# Design review: a minibinder against Mu-like prophage protein gp36

The site on Mu-like prophage protein gp36 from Pseudoalteromonas poses a mixed chemical problem. Its helices and loops place small nonpolar side chains among amides and charges of both signs. A binder has to cover the nonpolar parts without burying polar groups that then lack a partner.

Target: MFTTVQAVIDKVGINVLLQFATAKFAVAGSRPTRDDVEAALLSETYSELQAQINAWYNQAQKNVNSVIAGYVARFELNQRDIDGSLLPGIANDLMHCELAPNIADEHLKNLKSSAMAMLDKVSKGVIQIKEDGPAATRTGMRTRVAGTQFNWPGY

Starting binder, 71 residues: SISLKELLKEAFSNASGFDVDEIEEAYEEAEEIIAEYDEEDGLLWVSLLVGGYVYNIVASENNVTLAIKPR

A model of the two together, with the target as the first chain:
């Protein structure tokens, strides 16, 4: 799990989530309230509308978790590794974009592009997310070239 | 005073990524306009029924959201 409901609420803001839910679910004579969004996300769902909002959030979270998992699966991260990394922040940004009903907003487009670029760098090892994980390249190859690595311009 | 149309034009003009002329055209062509202001949450909801589509617009002081959906 890369993020929590509370972390997403803290990052996105309950008023913004209400705006998204209203745009997505409002029909003539009926629209979500703040209480509907809070119930759907933080507590039991009680109405048909609240169940729809809950399903919308859960589908977005499944999509975001699937995307991130695809980039980091090879690292075999445990939850402590995830929680101490930049992955929760990336997940929150991707949730912000995934929940938006029509991503015409230039800020949201840029947010998604930046989050995906960081995720790509993580997957390629440019950004390290697991400090003490053993390198799969700890083979005998490196033990036989001792002079080469450390004769760099440190001099 | 400021009409609803001018308020929407101003909100979308202040936000990036939106075609203000499209919003104005949708407003002028709308067969039905539903508008509601939620004073408690500071949200203006406007729904424009245009042909087979609904433009759901939700605006606050700092943000505007648009979803275009089939009717």
């Amino acid at each position: 799990m890369f993020t929590t409901v509370q972390a997403v609420i803290d990052k996105v803001g309950i008023n913004v989530l209400l705006q998204f839910a209203t745009a997505k679910f409002a029909v003539a004579g009926s629209r979500p309230t703040r209480d509907d969004v809070e119930a759907a996300l933080l507590s039991e769902t009680y109405s048909e509308l609240q169940a729809q909002i809950n399903a919308w959030y859960n589908q977005a979270q499944k999509n975001v978790n699937s995307v991130i998992a695809g980039y980091v699966a090879r690292f075999e991260l445990n939850q402590r590794d995830i929680d101490g990394s930049l992955l929760p922040g990336i997940a929150n940004d991707l949730m912000h974009c995934e929940l938006a009903p029509n991503i015409a907003d230039e800020h949201l487009k840029n947010l998604k592009s930046s989050a995906m670029a960081m995720l790509d760098k993580v997957s390629k090892g440019v950004i390290q997310i697991k400090e003490d994980g053993p390198a799969a390249t700890r083979t005998g190859m490196r033990t036989r070239v001792a002079g080469t690595q450390f004769n760099w311009p440190g001099y | 005073s400021i009409s609803l149309k001018e308020l929407l034009k101003e909100a979308f003009s202040n936000a990036s990524g939106f075609d203000v002329d499209e919003i104005e055209e949708a407003y002028e062509e709308a067969e039905e306009i539903i508008a509601e202001y939620d004073e408690e949450d500071g949200l203006l909801w406007v729904s424009l029924l245009v042909g087979g589509y609904v433009y759901n617009i939700v605006a606050s002081e700092n943000n505007v959201t648009l979803a275009i959906k089939p009717r």

All structures and binding effects here are computed, not measured. Each mutant is built on and compared with the reference, the best design up to that point.

## A59I

Binder A59 lies in strand 3 of the starting design, which has no reliable predicted placement on the target. The change is predicted to increase affinity greatly, and the mutant becomes the reference.

I59 only grazes target Q19, too little to explain the gain. Isoleucine favors β-strands, so it may instead steady the binding face.

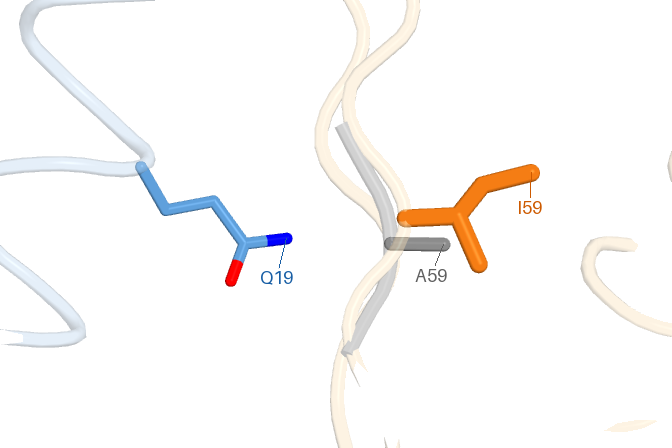
A59I beside target Q19, with the old side chain gray, the new one orange and target residues blue. Here and below, any dashes link polar atoms that lie close in one sampled model; the text follows the consensus of the predictions, so the two can differ.

## E36D+A67W

Binder E36, in strand 1, forms a salt bridge with target R31, while A67, in strand 4, rests against target A23. Under these edits, the modelled interface becomes much weaker.

The mutant cannot be placed reliably. Aspartate may fall short of R31, or tryptophan may be too bulky for alanine's space.

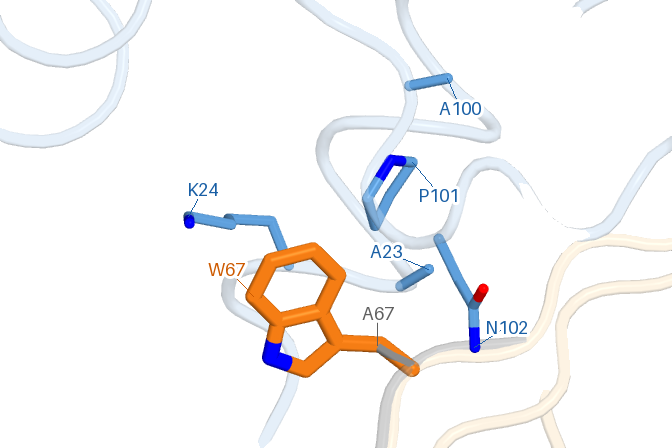
A67W laid onto the earlier pose, with target A23, K24, A100, P101 and N102.

## L43Q+T65K

Binder L43, in strand 2, lies against target L18 and Q19. T65, in strand 4, hydrogen-bonds to target Q19 and also contacts F20, A23 and P101. According to the structural model, the pair sharply decreases binding.

No dependable complex emerges. Both edits put long polar side chains against largely nonpolar surface, and either could be responsible.

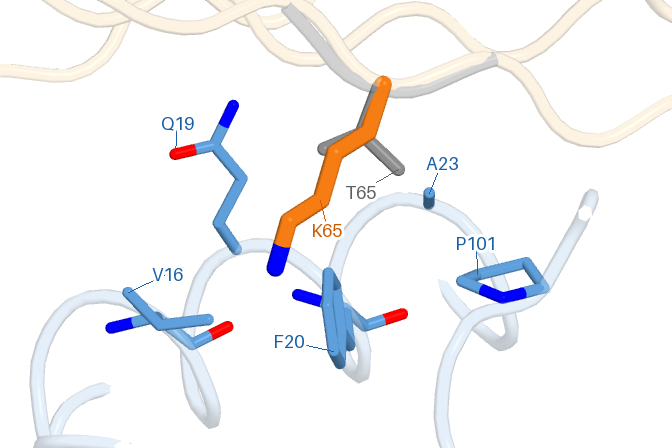
T65K laid onto the earlier pose, with target V16, Q19, F20, A23 and P101.

## S16K+D41N

Both positions are in binder loops. S16 touches target E106, while D41 touches target L18 and forms a salt bridge with R34. The predicted call is enhanced binding, and both edits enter the reference.

K16 keeps the E106 contact and adds a backbone-to-backbone hydrogen bond. N41 stays against L18 and trades the salt bridge for a hydrogen bond to R34. Lysine may suit the acidic neighborhood, and a neutral amide may sit more easily beside leucine, but neither edit is tested alone.

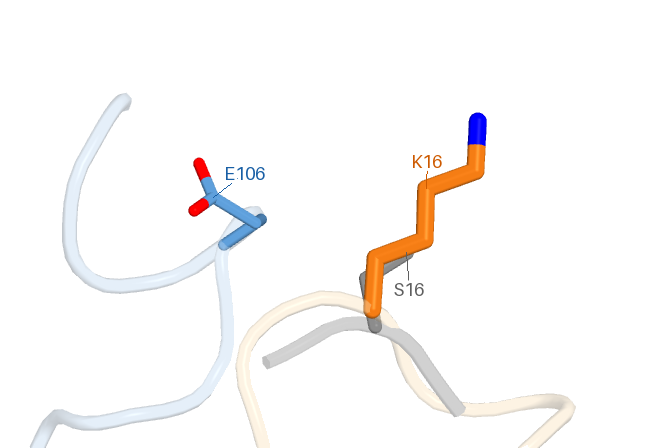
S16K beside target E106.

## S47Q+A67N

Binder S47, in strand 2, has no persistent target contact, and A67 sits against target A23 and P101. Predicted binding is far down against the reference.

Q47 hydrogen-bonds to the backbone of target V27 and G29 and touches A28. N67 keeps alanine's contacts and bonds to the A23 backbone. Elsewhere, binder D38 gains a salt bridge with target R31, and binder W45 moves from target V27 to G29. Binder F18 loses target A104, and binder T65 loses target F20. The new polar bonds apparently fail to repay the disturbed packing.

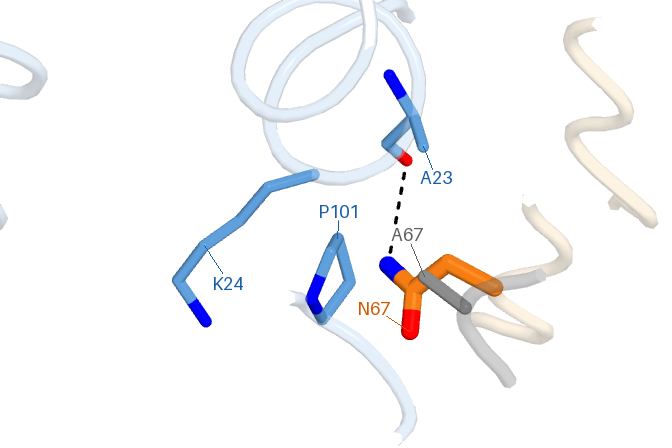
A67N with target A23, K24 and P101.

## S47Q+L49F

Neither S47 nor L49, both in binder strand 2, touches the target consistently. This mutant is predicted to be affinity-lowering.

Q47 again bonds to the backbone of target V27 and G29, and F49 meets A28. The D38 salt bridge and the W45 move recur, while binder N63 loses its packing against target Q19. The repetition suggests that Q47 drives the rearrangement around this target loop, though its own cost is not isolated.

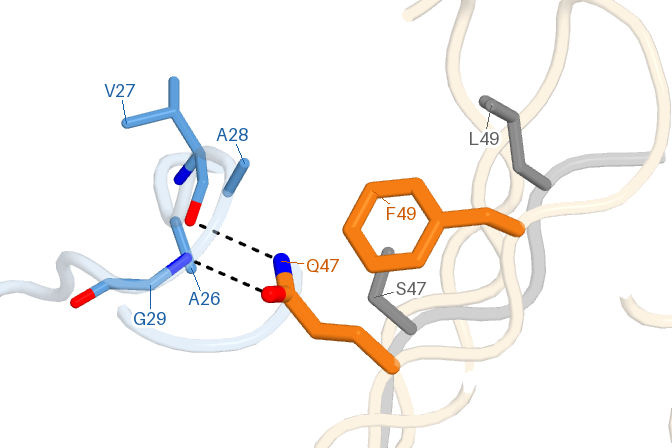
S47Q+L49F with target A26, V27, A28 and G29.

## N41L+N63S

In the binder's loops, N41 contacts target L18 and hydrogen-bonds to R34, while N63 lies against target Q19 and bonds to it through the backbone. The changes are expected to decrease affinity severely.

The model finds no convincing placement. Leucine cannot supply the side-chain bond to R34, and serine may alter the loop beside Q19. The two effects cannot be separated.

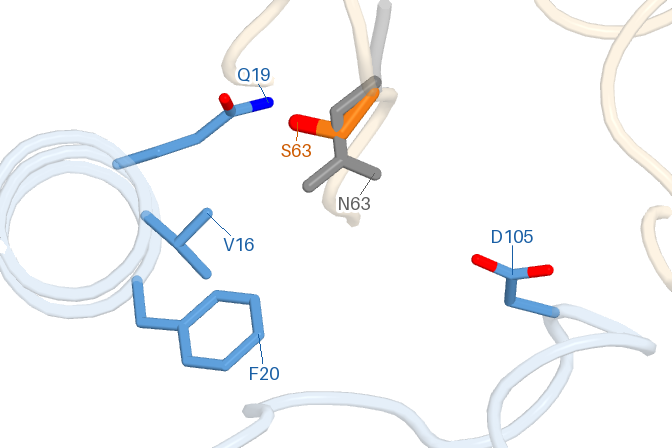
N63S laid onto the earlier pose, with target V16, Q19, F20 and D105.

## E28D+E39K

Binder E28, in helix 2, and E39, in a loop, make no lasting contact with the target. Under these edits, the predicted interface is about as strong as before, and the reference stays.

D28 and K39 likewise make none, which probably explains why even a charge reversal is tolerated.

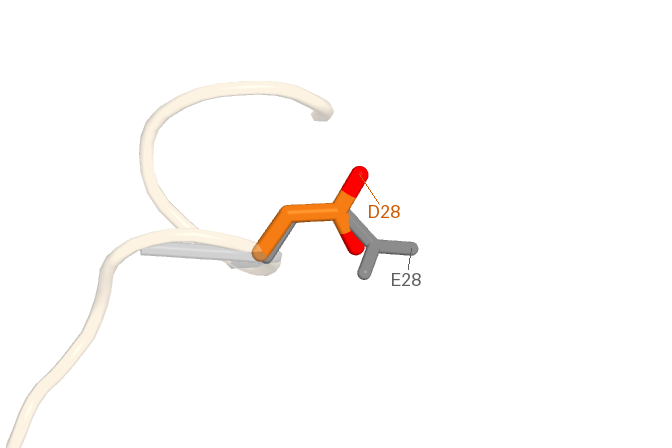
E28D, with no target residue close enough to draw.

## G17E+K69E

Binder G17, in a loop, brushes target A104, E106 and K109. K69, in strand 4, hydrogen-bonds to the backbone of target K24. According to the model, binding decreases steeply.

No binding arrangement is predicted with confidence. E17 would bring negative charge near target D105 and E106, and glutamate at 69 cannot donate a hydrogen bond as lysine can. Either could account for the loss.

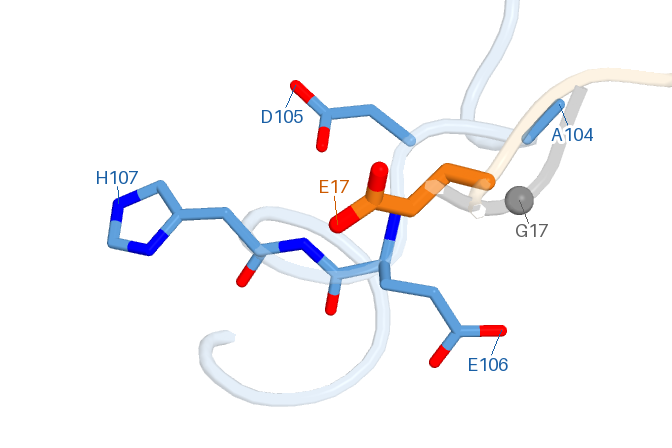
G17E laid onto the earlier pose, with target A104, D105, E106 and H107.

## F18Y+L66H

Binder F18, in a loop, lies against target A104 and D105, and L66, in strand 4, lightly touches target P101 and N102. The prediction is greatly reduced binding.

Y18 retains phenylalanine's contacts and H66 hydrogen-bonds to N102, but the binder changes position and its T65 loses target A23. Added polarity at either site may favor this poorer fit.

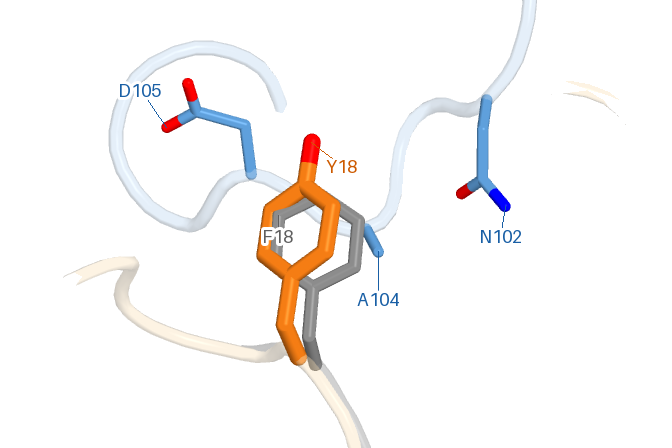
F18Y with target N102, A104 and D105.

## I59R+L66N

Binder I59 has only marginal contact with target Q19, as does L66 with target P101 and N102. Computed binding falls far below the reference.

The complex is no longer reliably predicted. So little direct contact is at stake that the cause may lie within the binder, whose sheet loses two hydrophobic side chains.

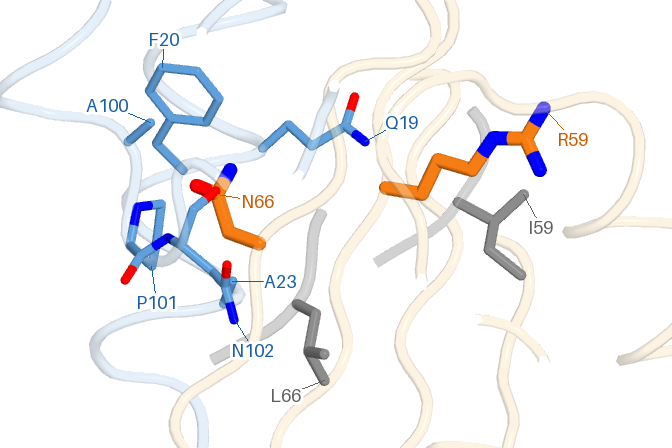
I59R+L66N laid onto the earlier pose, with target Q19, F20, A23, A100, P101 and N102.

## V58P+I59V

Binder V58, in strand 3, makes a backbone hydrogen bond to target Q19 and nestles against Q19, T22 and A23. Its neighbor I59 just reaches Q19. The mutant is predicted to be strongly affinity-lowering.

Its placement is uncertain. Proline lacks a backbone NH and disrupts strands, making it the likelier cause, although the smaller valine at 59 may contribute.

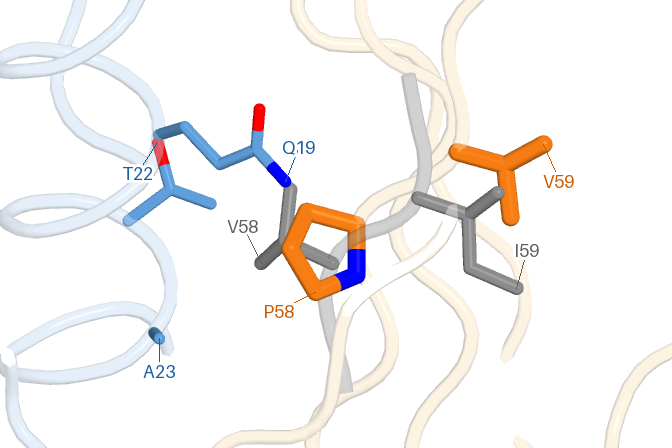
V58P+I59V laid onto the earlier pose, with target Q19, T22 and A23.

## D21E+N63G

Binder D21, in helix 2, has no regular target partner, while N63 touches target Q19 and bonds to it through the backbone. The changes increase predicted affinity, and both are carried forward.

E21 also has no partner. G63 keeps the backbone bond, and binder N62 gains contact with target V16. Glycine may permit a loop shape that asparagine and serine adopt less readily, but a contribution from E21, a better helix former, cannot be excluded.

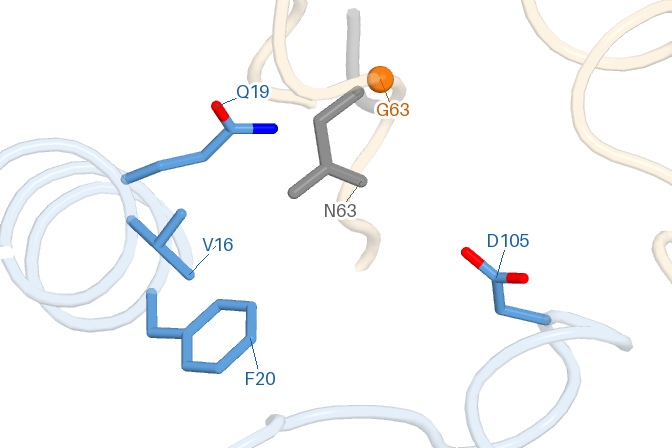
N63G with target V16, Q19, F20 and D105.

## L66E

Binder L66 skims target P101 and N102. With this edit alone, the modelled interface becomes far weaker.

The binder has no trustworthy placement. Histidine, asparagine and glutamate here all accompany large losses, suggesting that a hydrophobic side chain is needed, perhaps to support strand 4.

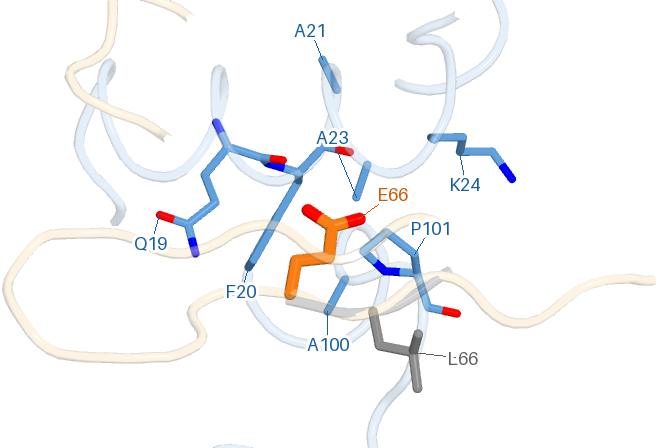
L66E laid onto the earlier pose, with target Q19, F20, A21, A23, K24, A100 and P101.

## S60L

Binder S60, in a loop, hydrogen-bonds to target Q19. According to the model, the edit greatly decreases binding.

L60 finds no stable contact, and the binder settles differently. Binder K16 loses its packing against target E106, N62 leaves target V16, and T65 loses its bond to Q19. The small hydroxyl side chain probably helps anchor the wider interface.

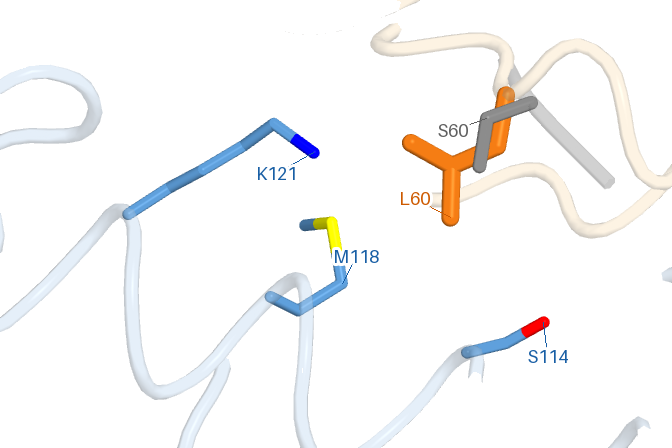
S60L with the old binder laid onto the new pose, showing target S114, M118 and K121.

## A67E

Binder A67 rests against target A23 and P101. The predicted call is reduced binding.

E67 keeps those contacts, forms a salt bridge with target K24, and hydrogen-bonds to N102, including its backbone. The contacts alone do not explain the decline. Crowding or the cost of desolvating a carboxylate may outweigh them, and a preference for small size would also fit the tryptophan and asparagine mutants.

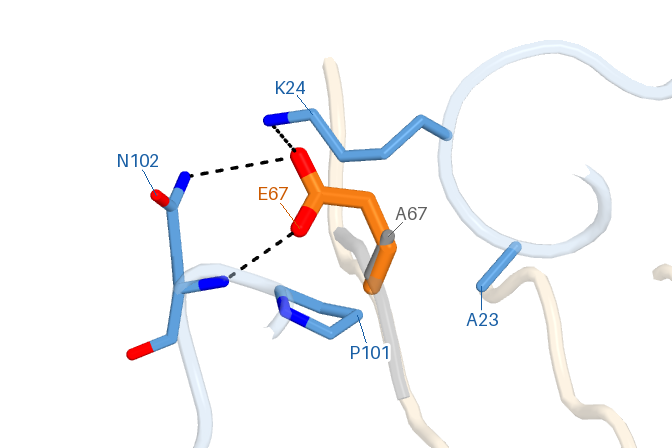
A67E with target A23, K24, P101 and N102.

## The final design

The best design overall is S16K+D21E+D41N+A59I+N63G. Its interface is confidently modelled, and its predicted binding is far better than that of the start.

Final binder: SISLKELLKEAFSNAKGFDVEEIEEAYEEAEEIIAEYDEENGLLWVSLLVGGYVYNIVISENGVTLAIKPR

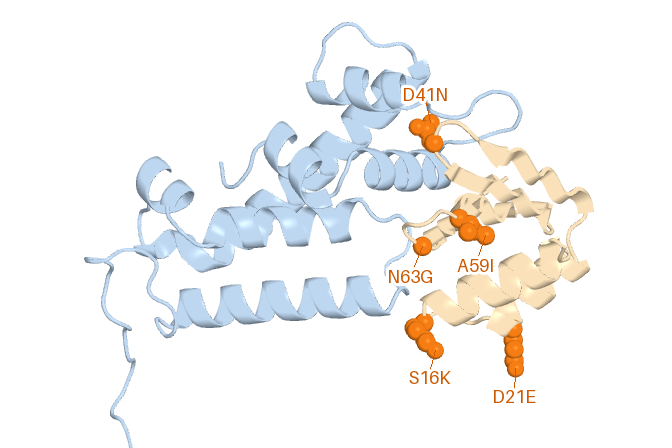
The final complex, with the target pale blue, the binder pale orange and side chains that differ from the start as orange spheres.

## What the predictions favor

The interface centers on target Q19, which hydrogen-bonds with binder S60 and T65 and the backbones of V58 and G63. The predictions favor small hydroxyl side chains at 60 and 65, with glycine at 63 supported only as part of a pair. Binder L43, W45, V58 and A67 provide nonpolar cover from target L18 to A28 and at P101. Binder 59 and 66 appear to need sizeable hydrophobic side chains despite their slight target contact.

Around the edge, binder K16 and F18 meet target A104 to E106, and binder E36 pairs with target R31. Binder N56 and K69 bond to the target backbone, while N41 and N62 touch target L18 and V16. These contacts are worth keeping, though none is tested in isolation.

Single edits argue against leucine at binder 60 and glutamate at 66 or 67. Paired edits more tentatively discourage proline at 58, glutamine at 47, long polar side chains at 43 and 65, and acids at 17 and 69. Added hydrogen bonds and salt bridges do not by themselves improve predicted binding, and the models favor preserving the close packing and the bonds around target Q19.